# Shaping a nanobody against a YCII-related domain-containing protein

Target, a YCII-related domain-containing protein: MKKTFFMKLIPPRSTFAHDMTDAEKAIMQEHIFYWKVLIQKGICITFGPVLDPAGVYGVAIVRIDDESQLAAIEANDPSVKHGVNKFESFPMIATFE

Starting nanobody, numbered sequentially along the chain: EVQLVESGGGLVEAGGSLRLSCVASGLTDSIVMMAWFRQVPGQEREFVSHIIVIGDRTYYADSVKGRFTISRDNAKNAMYLQMNELKPDDTAVYYCAAYVYEEGRVYGGYFYVFWGQGTQVTVSS

Structure prediction before any mutation:
Amino acid sequence: MKKTFFMKLIPPRSTFAHDMTDAEKAIMQEHIFYWKVLIQKGICITFGPVLDPAGVYGVAIVRIDDESQLAAIEANDPSVKHGVNKFESFPMIATFE
Amino acid sequence: EVQLVESGGGLVEAGGSLRLSCVASGLTDSIVMMAWFRQVPGQEREFVSHIIVIGDRTYYADSVKGRFTISRDNAKNAMYLQMNELKPDDTAVYYCAAYVYEEGRVYGGYFYVFWGQGTQVTVSS
């Protein structure tokens, strides 16, 4: 049975949505493409920015067969590889339509 | 495309008040957040305040908290910045920004950001 995980993408600063450098913008383009591929593979259910007024952060919801896959998914994210963002992730009990 | 026009800037004595307006036009249904920034020549742009369109939740830079109030009028596609107890340090060009999210767009991070041309605020001592 597939397991669901909530994955919070923590930006390097609370103002990240407002003040990305050109290098950070380029890395975030790679990050968005990475997650679009995971959606196409059926691994990622949904991803995007959460509009928290105290600081925009990213989220992804994934469904995978094996919890050990989670570490690889996190590590292969370009924004994590370049040290821009990091994940804080948790198992999630999800209801689907 | 989104176009933004700021107005309401001007010269005011310290302790006075001004109200800035930013009117959005074009494909405004895709705007998810709006913000005010300010810039003094020779300095980097400084965040002032933003408002999240869904629910009108607000956040302020510490330097303006308690003196400035951001608000929106949905019917007019307008955002406002009420600036009270103005100080000479508030002198700057004030810019309106609108943050657009489109699922198929992979340019410059999560949001595509549109900017107004700015309005000058000058606070005399």

Every structure and outcome here was computed, not measured in an assay.

## CDR3 and its neighbors

Step 1 swapped Y99->W, V106->P and Y110->I in the binder's CDR3. Set against the working design, at this point the starting sequence, the variant's predicted binding was far inferior. Binder Y99 had hydrogen-bonded to target H18, V106 had rested on the helical target residues Q29 and I32, and Y110 had lain against target M28, I32, G48 and P49 while hydrogen-bonding to H31. The variant could not be placed reliably, so its contacts were unknown, though losing both tyrosine hydroxyls may have contributed.

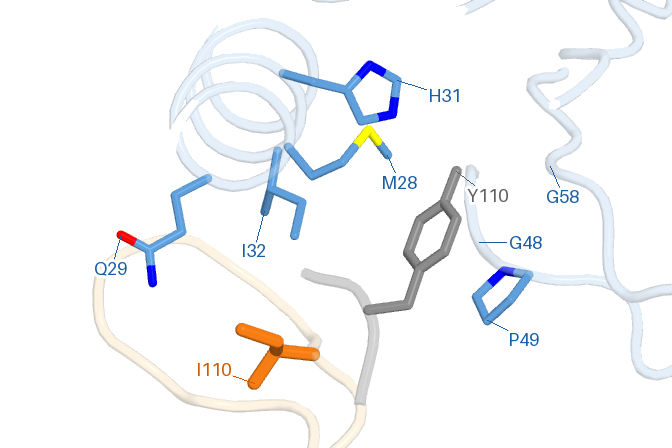
Y110->I near target M28, H31, I32 and P49, with the old side chain gray, the new one orange and target residues blue. Only one of the repeated predictions is pictured each time, with dashes for its possible hydrogen bonds; a bond that most other predictions lack is treated as absent in the text.

Step 2 combined R57->I and T58->I in CDR2 with Y99->F. The computed outcome, relative to the working design, was a large loss. Binder R57 had leaned on target P53, which T58 only grazed. Phenylalanine lacks the hydroxyl that lets Y99 hydrogen-bond to target H18, but with no dependable model of the complex, that explanation remained tentative.

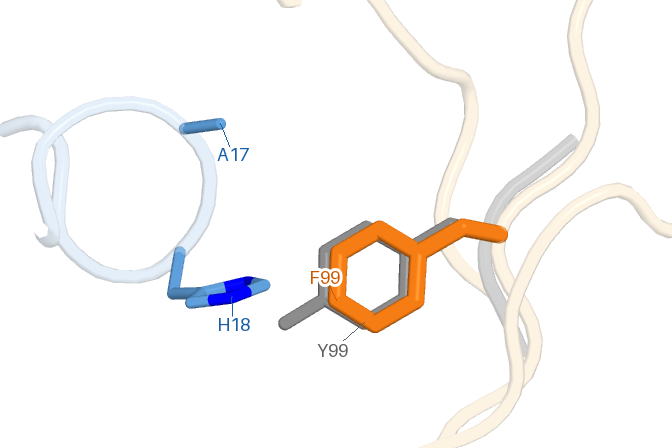
Y99->F beside target A17 and H18.

In step 3, the sequence containing V106->A and G108->L was predicted to bind more loosely. The smaller alanine merely brushed target I32, where valine had fitted against both Q29 and I32. Binder G108 had skimmed target M20, K25 and Q29, yet leucine found no lasting contact, so its bulk apparently did nothing to compensate.

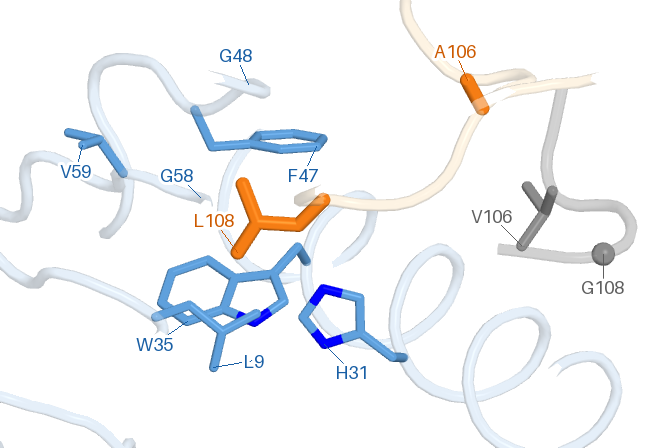
G108->L and V106->A, with the old binder laid onto the new pose, near target H31, W35 and F47.

With V106->I and Y110->R in step 4, predicted binding went down sharply. Isoleucine was a modest enlargement, whereas arginine put a positive charge where a ring had covered target M28, I32 and P49. That largely nonpolar surface would probably accommodate a charge poorly, although the variant's position on the target was too uncertain to confirm it.

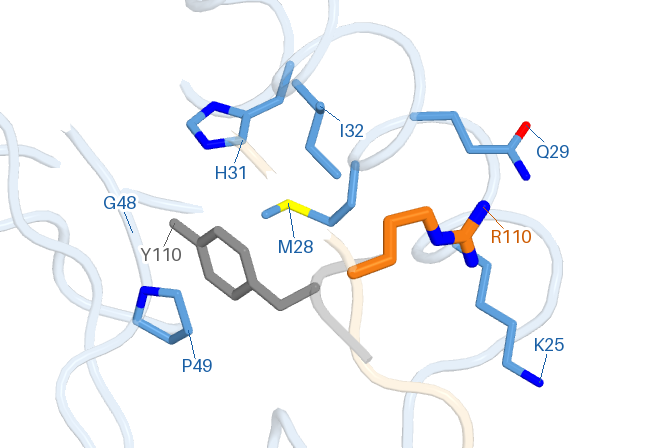
Y110->R among target M28, H31, I32 and P49.

Step 5 made Y101->A, Y107->F and G108->L, and the variant's modelled binding was inferior to the working design's. Binder F107 reached target K36, whereas Y107 had held no consistent contact. However, A101 gave up the tyrosine's contact with target P49, and L108 again found no partner. Aromatic rings sit well against proline, so removing one plausibly cost more than the new contact returned. The starting sequence remained the working design.

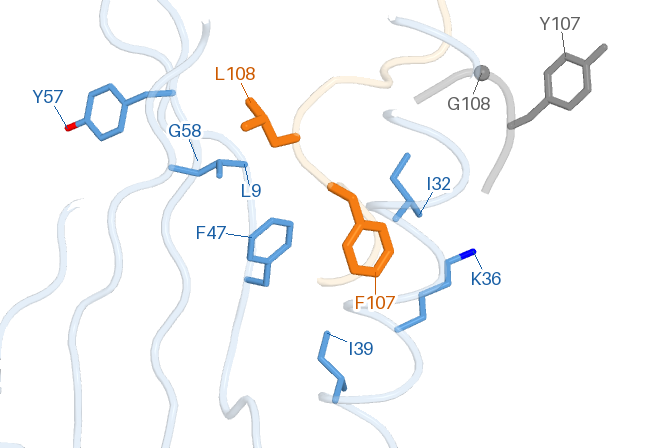
G108->L and Y107->F, with the old binder laid onto the new pose, near target I32, K36 and I39.

## CDR2 and the target's P53 loop

Step 6 paired R57->S in CDR2 with G104->D in CDR3. The predicted result was a gain, and both swaps entered the working design. Binder S57 still rested on target P53, suggesting that arginine's length was unnecessary. D104, like the glycine before it, made only glancing contact with target K36. A negative charge near that lysine may have helped, but the contacts alone did not explain the improvement.

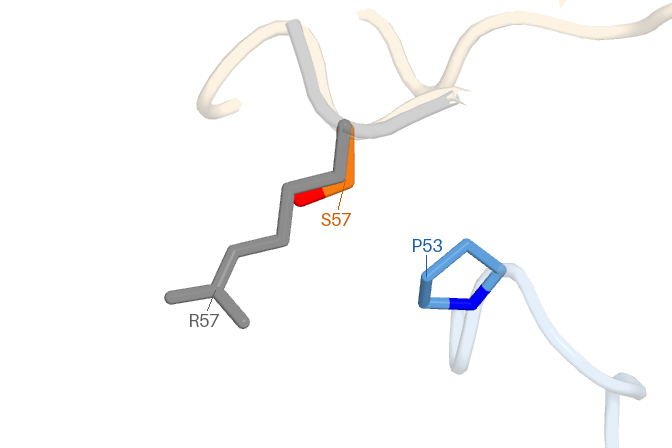
R57->S beside target P53.

In step 7, the sequence carrying H50->Y and I52->S was expected to bind much more loosely. Binder H50 had bridged two parts of the target, hydrogen-bonding to H18 and to the backbone of P53, while I52 had covered target L51 and P53. No trustworthy pose emerged. A longer tyrosine would probably struggle to reproduce histidine's bonding geometry, and serine offers little nonpolar surface.

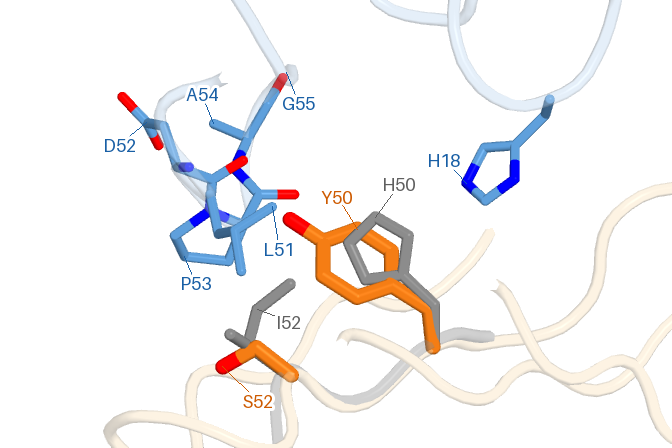
H50->Y and I52->S, with the variant laid onto the earlier design's pose, near target H18, L51 and P53.

## Aromatic side chains across the interface

When step 8 introduced Y107->D and Y110->W, predicted binding went up, and both swaps were kept. Binder Y110 had been contacting target M28 and P49 and hydrogen-bonding to H31. Tryptophan gave up that bond but retained the other contacts and reached target P11, F16, A17, M20, V56 and Y57, a mostly hydrophobic pocket well suited to its broad ring. Binder D107 formed a salt bridge with target K25, where tyrosine had only brushed Q29 and I32. Either swap could have outweighed binder V106's lost packing against target Q29.

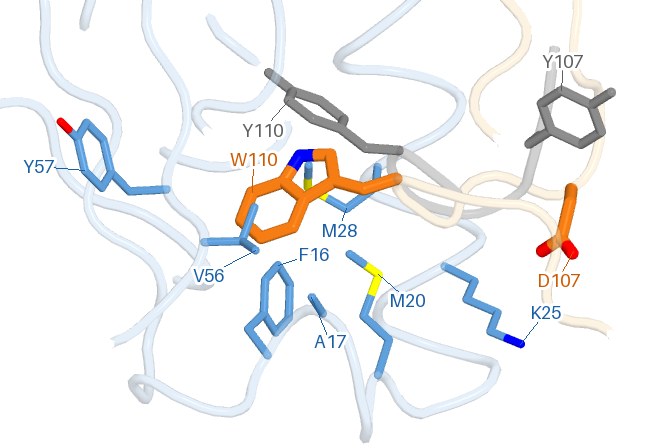
Y110->W and Y107->D among target F16, A17, M20, K25, M28, V56 and Y57.

Step 9 brought Y59->W in CDR2 and E102->D and Y112->L in CDR3. Compared with the working design, the variant's computed binding was superior, and all three were carried forward. Binder W59 covered target P53 and A54 as tyrosine had, perhaps more fully, while positions 102 and 112 had no persistent target contact before or after. Elsewhere, binder E103 settled against target K36 and V106 regained Q29, but D107 lost its salt bridge and W110 left target P11. The benefit may therefore have come partly from a shift in CDR3.

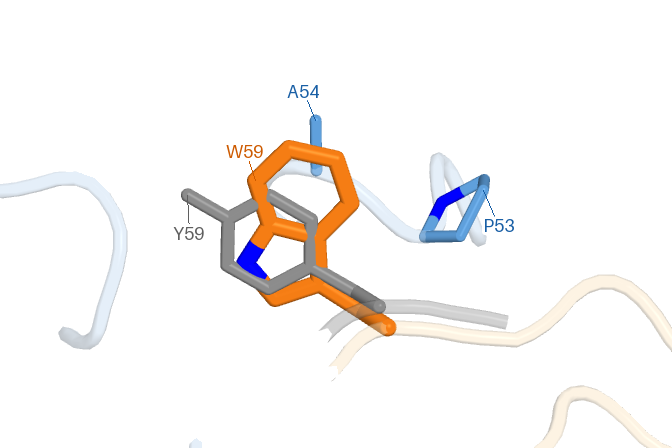
Y59->W over target P53 and A54.

For S57->N and Y101->W in step 10, the predicted outcome was a loss. Binder N57 kept the contact with target P53, and W101 extended beyond target P49 to I32 and F47. Binder W110 also recovered target P11, but V106 came away from Q29. The larger ring may have displaced its neighbors; in any case, more contact did not mean a better design.

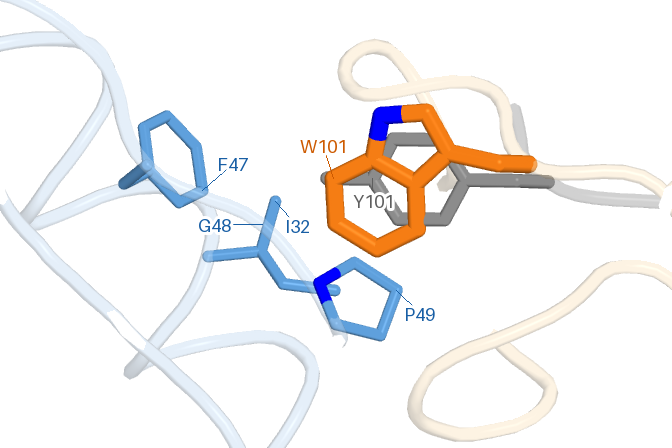
Y101->W beside target I32, F47 and P49.

## Around target H18 and L51

The step 11 sequence, with S57->G, Y99->Q and Y101->I, was modelled as binding far more loosely. Binder Q99 preserved both the hydrogen bond and the packing with target H18, but G57 and I101 now only skimmed target P53 and P49, respectively. Binder E103, V106 and W110 lost their hold on target K36, Q29 and F16, in that order. New contacts, from binder F47 to target T15 and from W110 to target F47 and G48, did not compensate. Keeping a bond to H18 was evidently not enough.

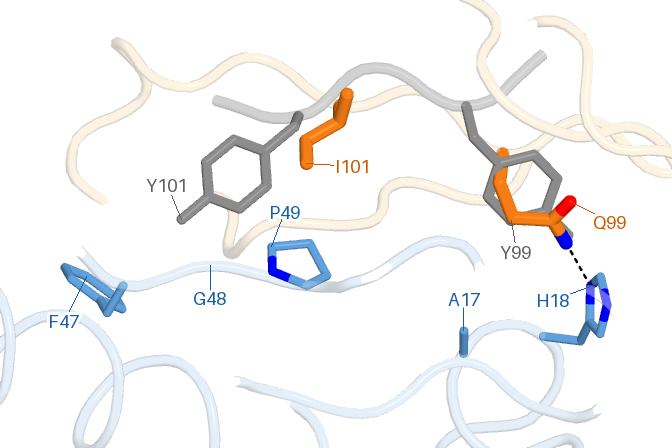
Y99->Q and Y101->I near target A17, H18, F47 and P49.

With H50->S and Y99->W in step 12, predicted binding fell steeply, and the variant had no credible placement on the target. Both original binder residues had packed against target H18 and hydrogen-bonded to it. Serine was probably too short to stand in for histidine, and tryptophan carries its hydrogen-bond donor in a different place from tyrosine, so the site may have lost support from both.

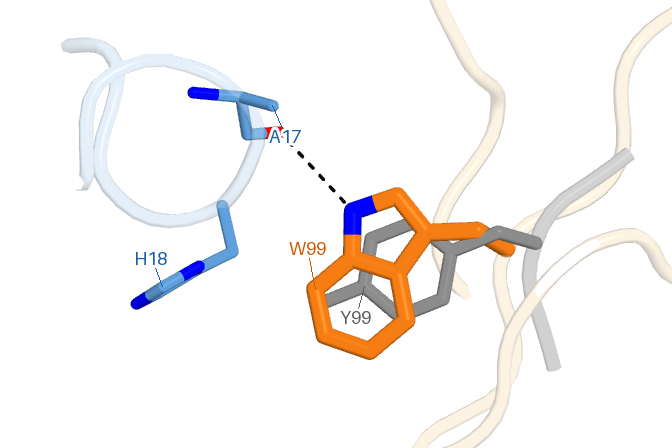
Y99->W next to target A17 and H18.

Step 13 made I52->L, V106->I and G109->P. Against the working design, the variant's expected binding was greatly inferior. Binder L52 kept isoleucine's contacts with target L51 and P53. V106 had packed against target Q29 and made a backbone hydrogen bond to it, whereas I106 only grazed Q29, F33 and K36. P109, like glycine, touched the target lightly, but its rigid ring may have reshaped CDR3. Consistent with that, binder E103 left target K36, and D104 lost the salt bridge it had by then formed with that lysine.

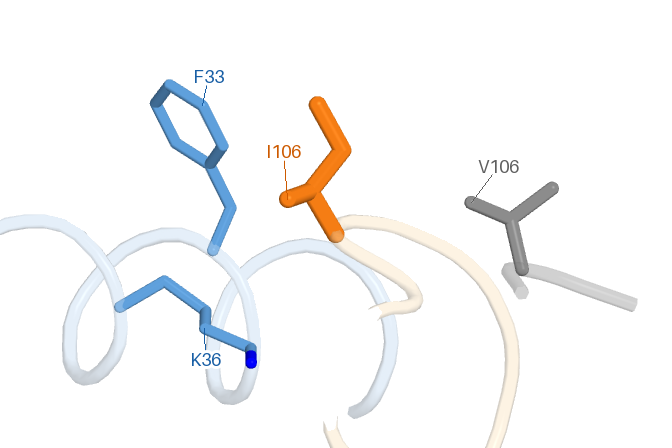
V106->I, with the old binder laid onto the new pose, near target F33 and K36.

Step 14 joined V32->T in CDR1 with S57->H and Y99->W, and the computed outcome was a loss. Binder T32 stayed on target L51, though with a more polar side chain, and H57 stayed on target P53. W99 still lay against target H18 but hydrogen-bonded to the backbone of A17 instead, while binder M33 lost contact with H18. Tryptophan could thus be accommodated here, seemingly at the expense of the arrangement around that histidine.

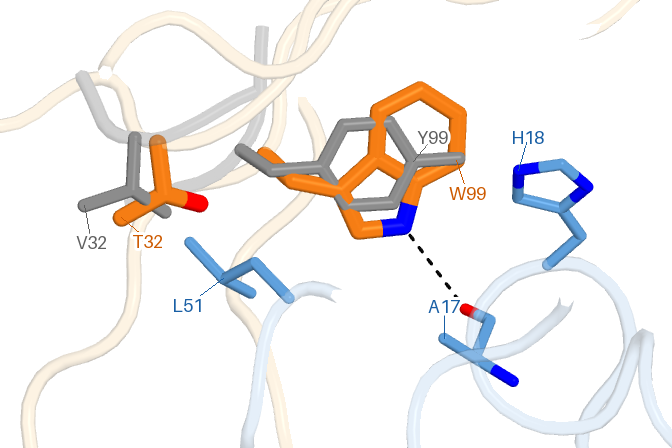
Y99->W and V32->T near target A17, H18 and L51.

## CDR3 against the target's helices

In step 15, the sequence containing V106->N and W110->S was predicted to bind much less tightly. Binder W110 had filled the space among target F16, A17, M20, M28, V56 and Y57, of which serine reached only M20. N106 lost valine's packing and backbone bond with target Q29 and merely brushed I32. The emptied hydrophobic pocket was a likely cause, although both sites deteriorated together.

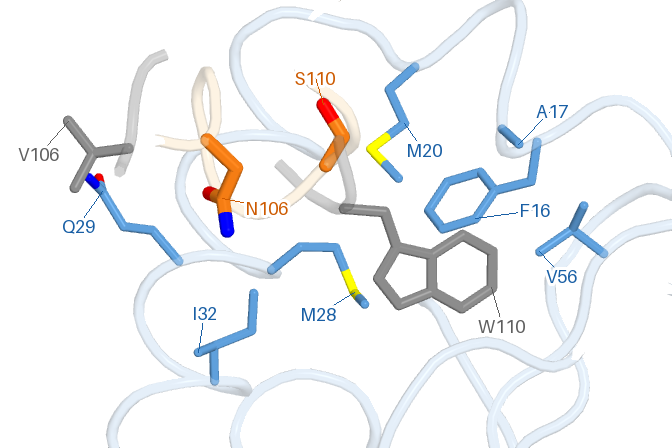
W110->S and V106->N among target F16, M20, M28, Q29, I32 and V56.

When step 16 made Y101->M and V106->N, modelled binding dropped heavily. Binder M101 still lay on target P49. N106 kept the backbone hydrogen bond to target Q29 but not the packing, and binder E103 and D104 both disengaged from target K36. The backbone bond alone seemed insufficient: valine's compact nonpolar shape, tyrosine's ring, or both may have helped hold the loop in place.

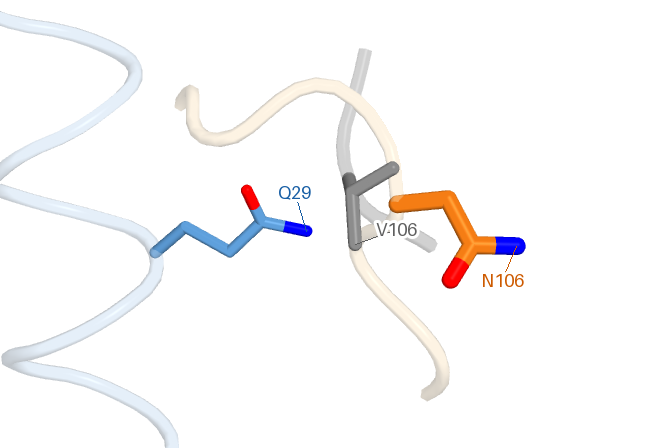
V106->N beside target Q29.

Step 17 set a variant with T58->I and G109->W against the working design, and its predicted binding proved far inferior. Binder position 58 remained at the fringe of target P53. G109 had lain lightly against target M20, K25, M28 and I32, whereas tryptophan packed against M28. That added contact did not explain the decline; the loop may need glycine's small size or backbone freedom here.

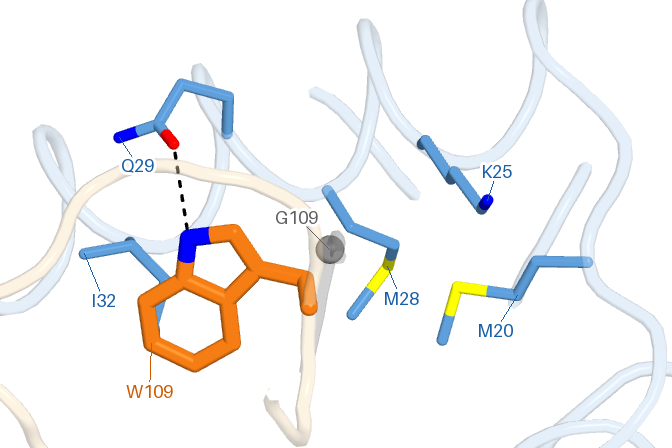
G109->W near target M20, K25, M28, Q29 and I32.

For D104->R and F111->Y in step 18, the computed result was a large loss. Arginine replaced the salt bridge to target K36 with a faint contact between like charges. Binder F111 had nestled among target A17, P49, L51 and V56, but tyrosine retained only A17, perhaps because its hydroxyl suited that nonpolar site poorly. Binder E103, V106 and W110 also slipped from target K36, Q29 and F16, respectively.

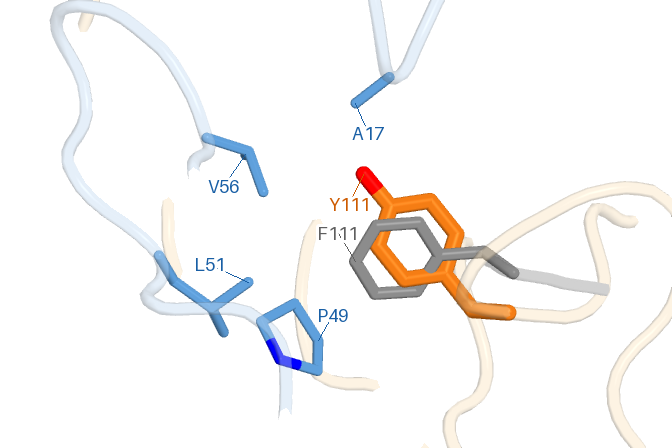
F111->Y among target A17, P49, L51 and V56.

In step 19, the sequence with E103->R and G109->Q was expected to bind more loosely. Binder R103 made a backbone hydrogen bond with target K36 in place of glutamate's packing, Q109 rested on target K25, and W110 regained target P11. However, binder D104 lost its salt bridge to K36 and V106 its packing on Q29. A positive charge near the lysine, or the replacement of glycine, may have unsettled the loop.

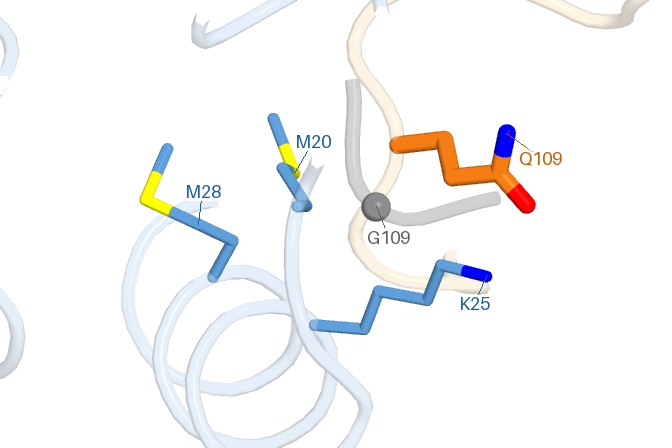
G109->Q near target M20, K25 and M28.

## What this target wants from a binder

The working design from step 9 was the best overall, carrying R57->S, Y59->W, E102->D, G104->D, Y107->D, Y110->W and Y112->L. Its interface was modelled with confidence, and its predicted binding was far better than the starting nanobody's.

Its sequence was: EVQLVESGGGLVEAGGSLRLSCVASGLTDSIVMMAWFRQVPGQEREFVSHIIVIGDSTWYADSVKGRFTISRDNAKNAMYLQMNELKPDDTAVYYCAAYVYDEDRVDGGWFLVFWGQGTQVTVSS

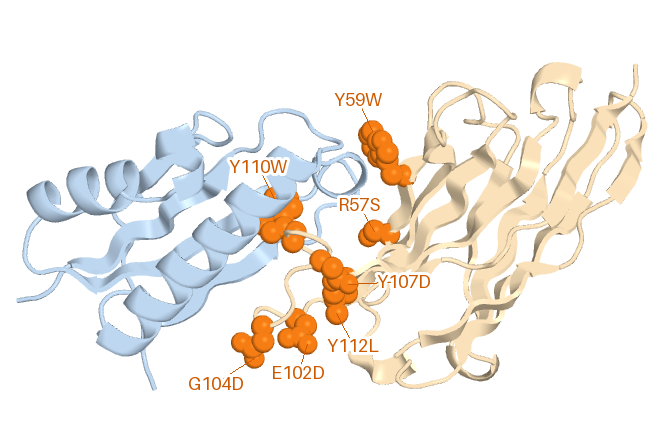
The whole final complex, with the target pale blue, the binder pale orange and the side chains that differ from the start as orange spheres.

Because swaps always came in groups, the preferences at individual positions were inferences. The predictions favored large hydrophobic rings at binder 110 and 111: tryptophan in the pocket around target F16, M20 and M28, and phenylalanine against target P49, L51 and V56. They favored binder H50 and Y99 as hydrogen-bonding partners for target H18, with binder M33, F37 and F47 packed around it.

Along the target's L51 to A54 loop, the preferred binder offered nonpolar V32, I52 and W59, with serine sufficient at 57. In CDR3, the predictions favored tyrosine at 101 against target P49, compact valine at 106 against target Q29, and acidic residues at 103 and 104 near target K36.

They weighed against replacing binder H50 or Y99, putting a small or charged side chain at 110, adding a hydroxyl at 111, placing positive charge near target K36, and building out the glycines at binder 108 and 109, even where a larger side chain made a new contact.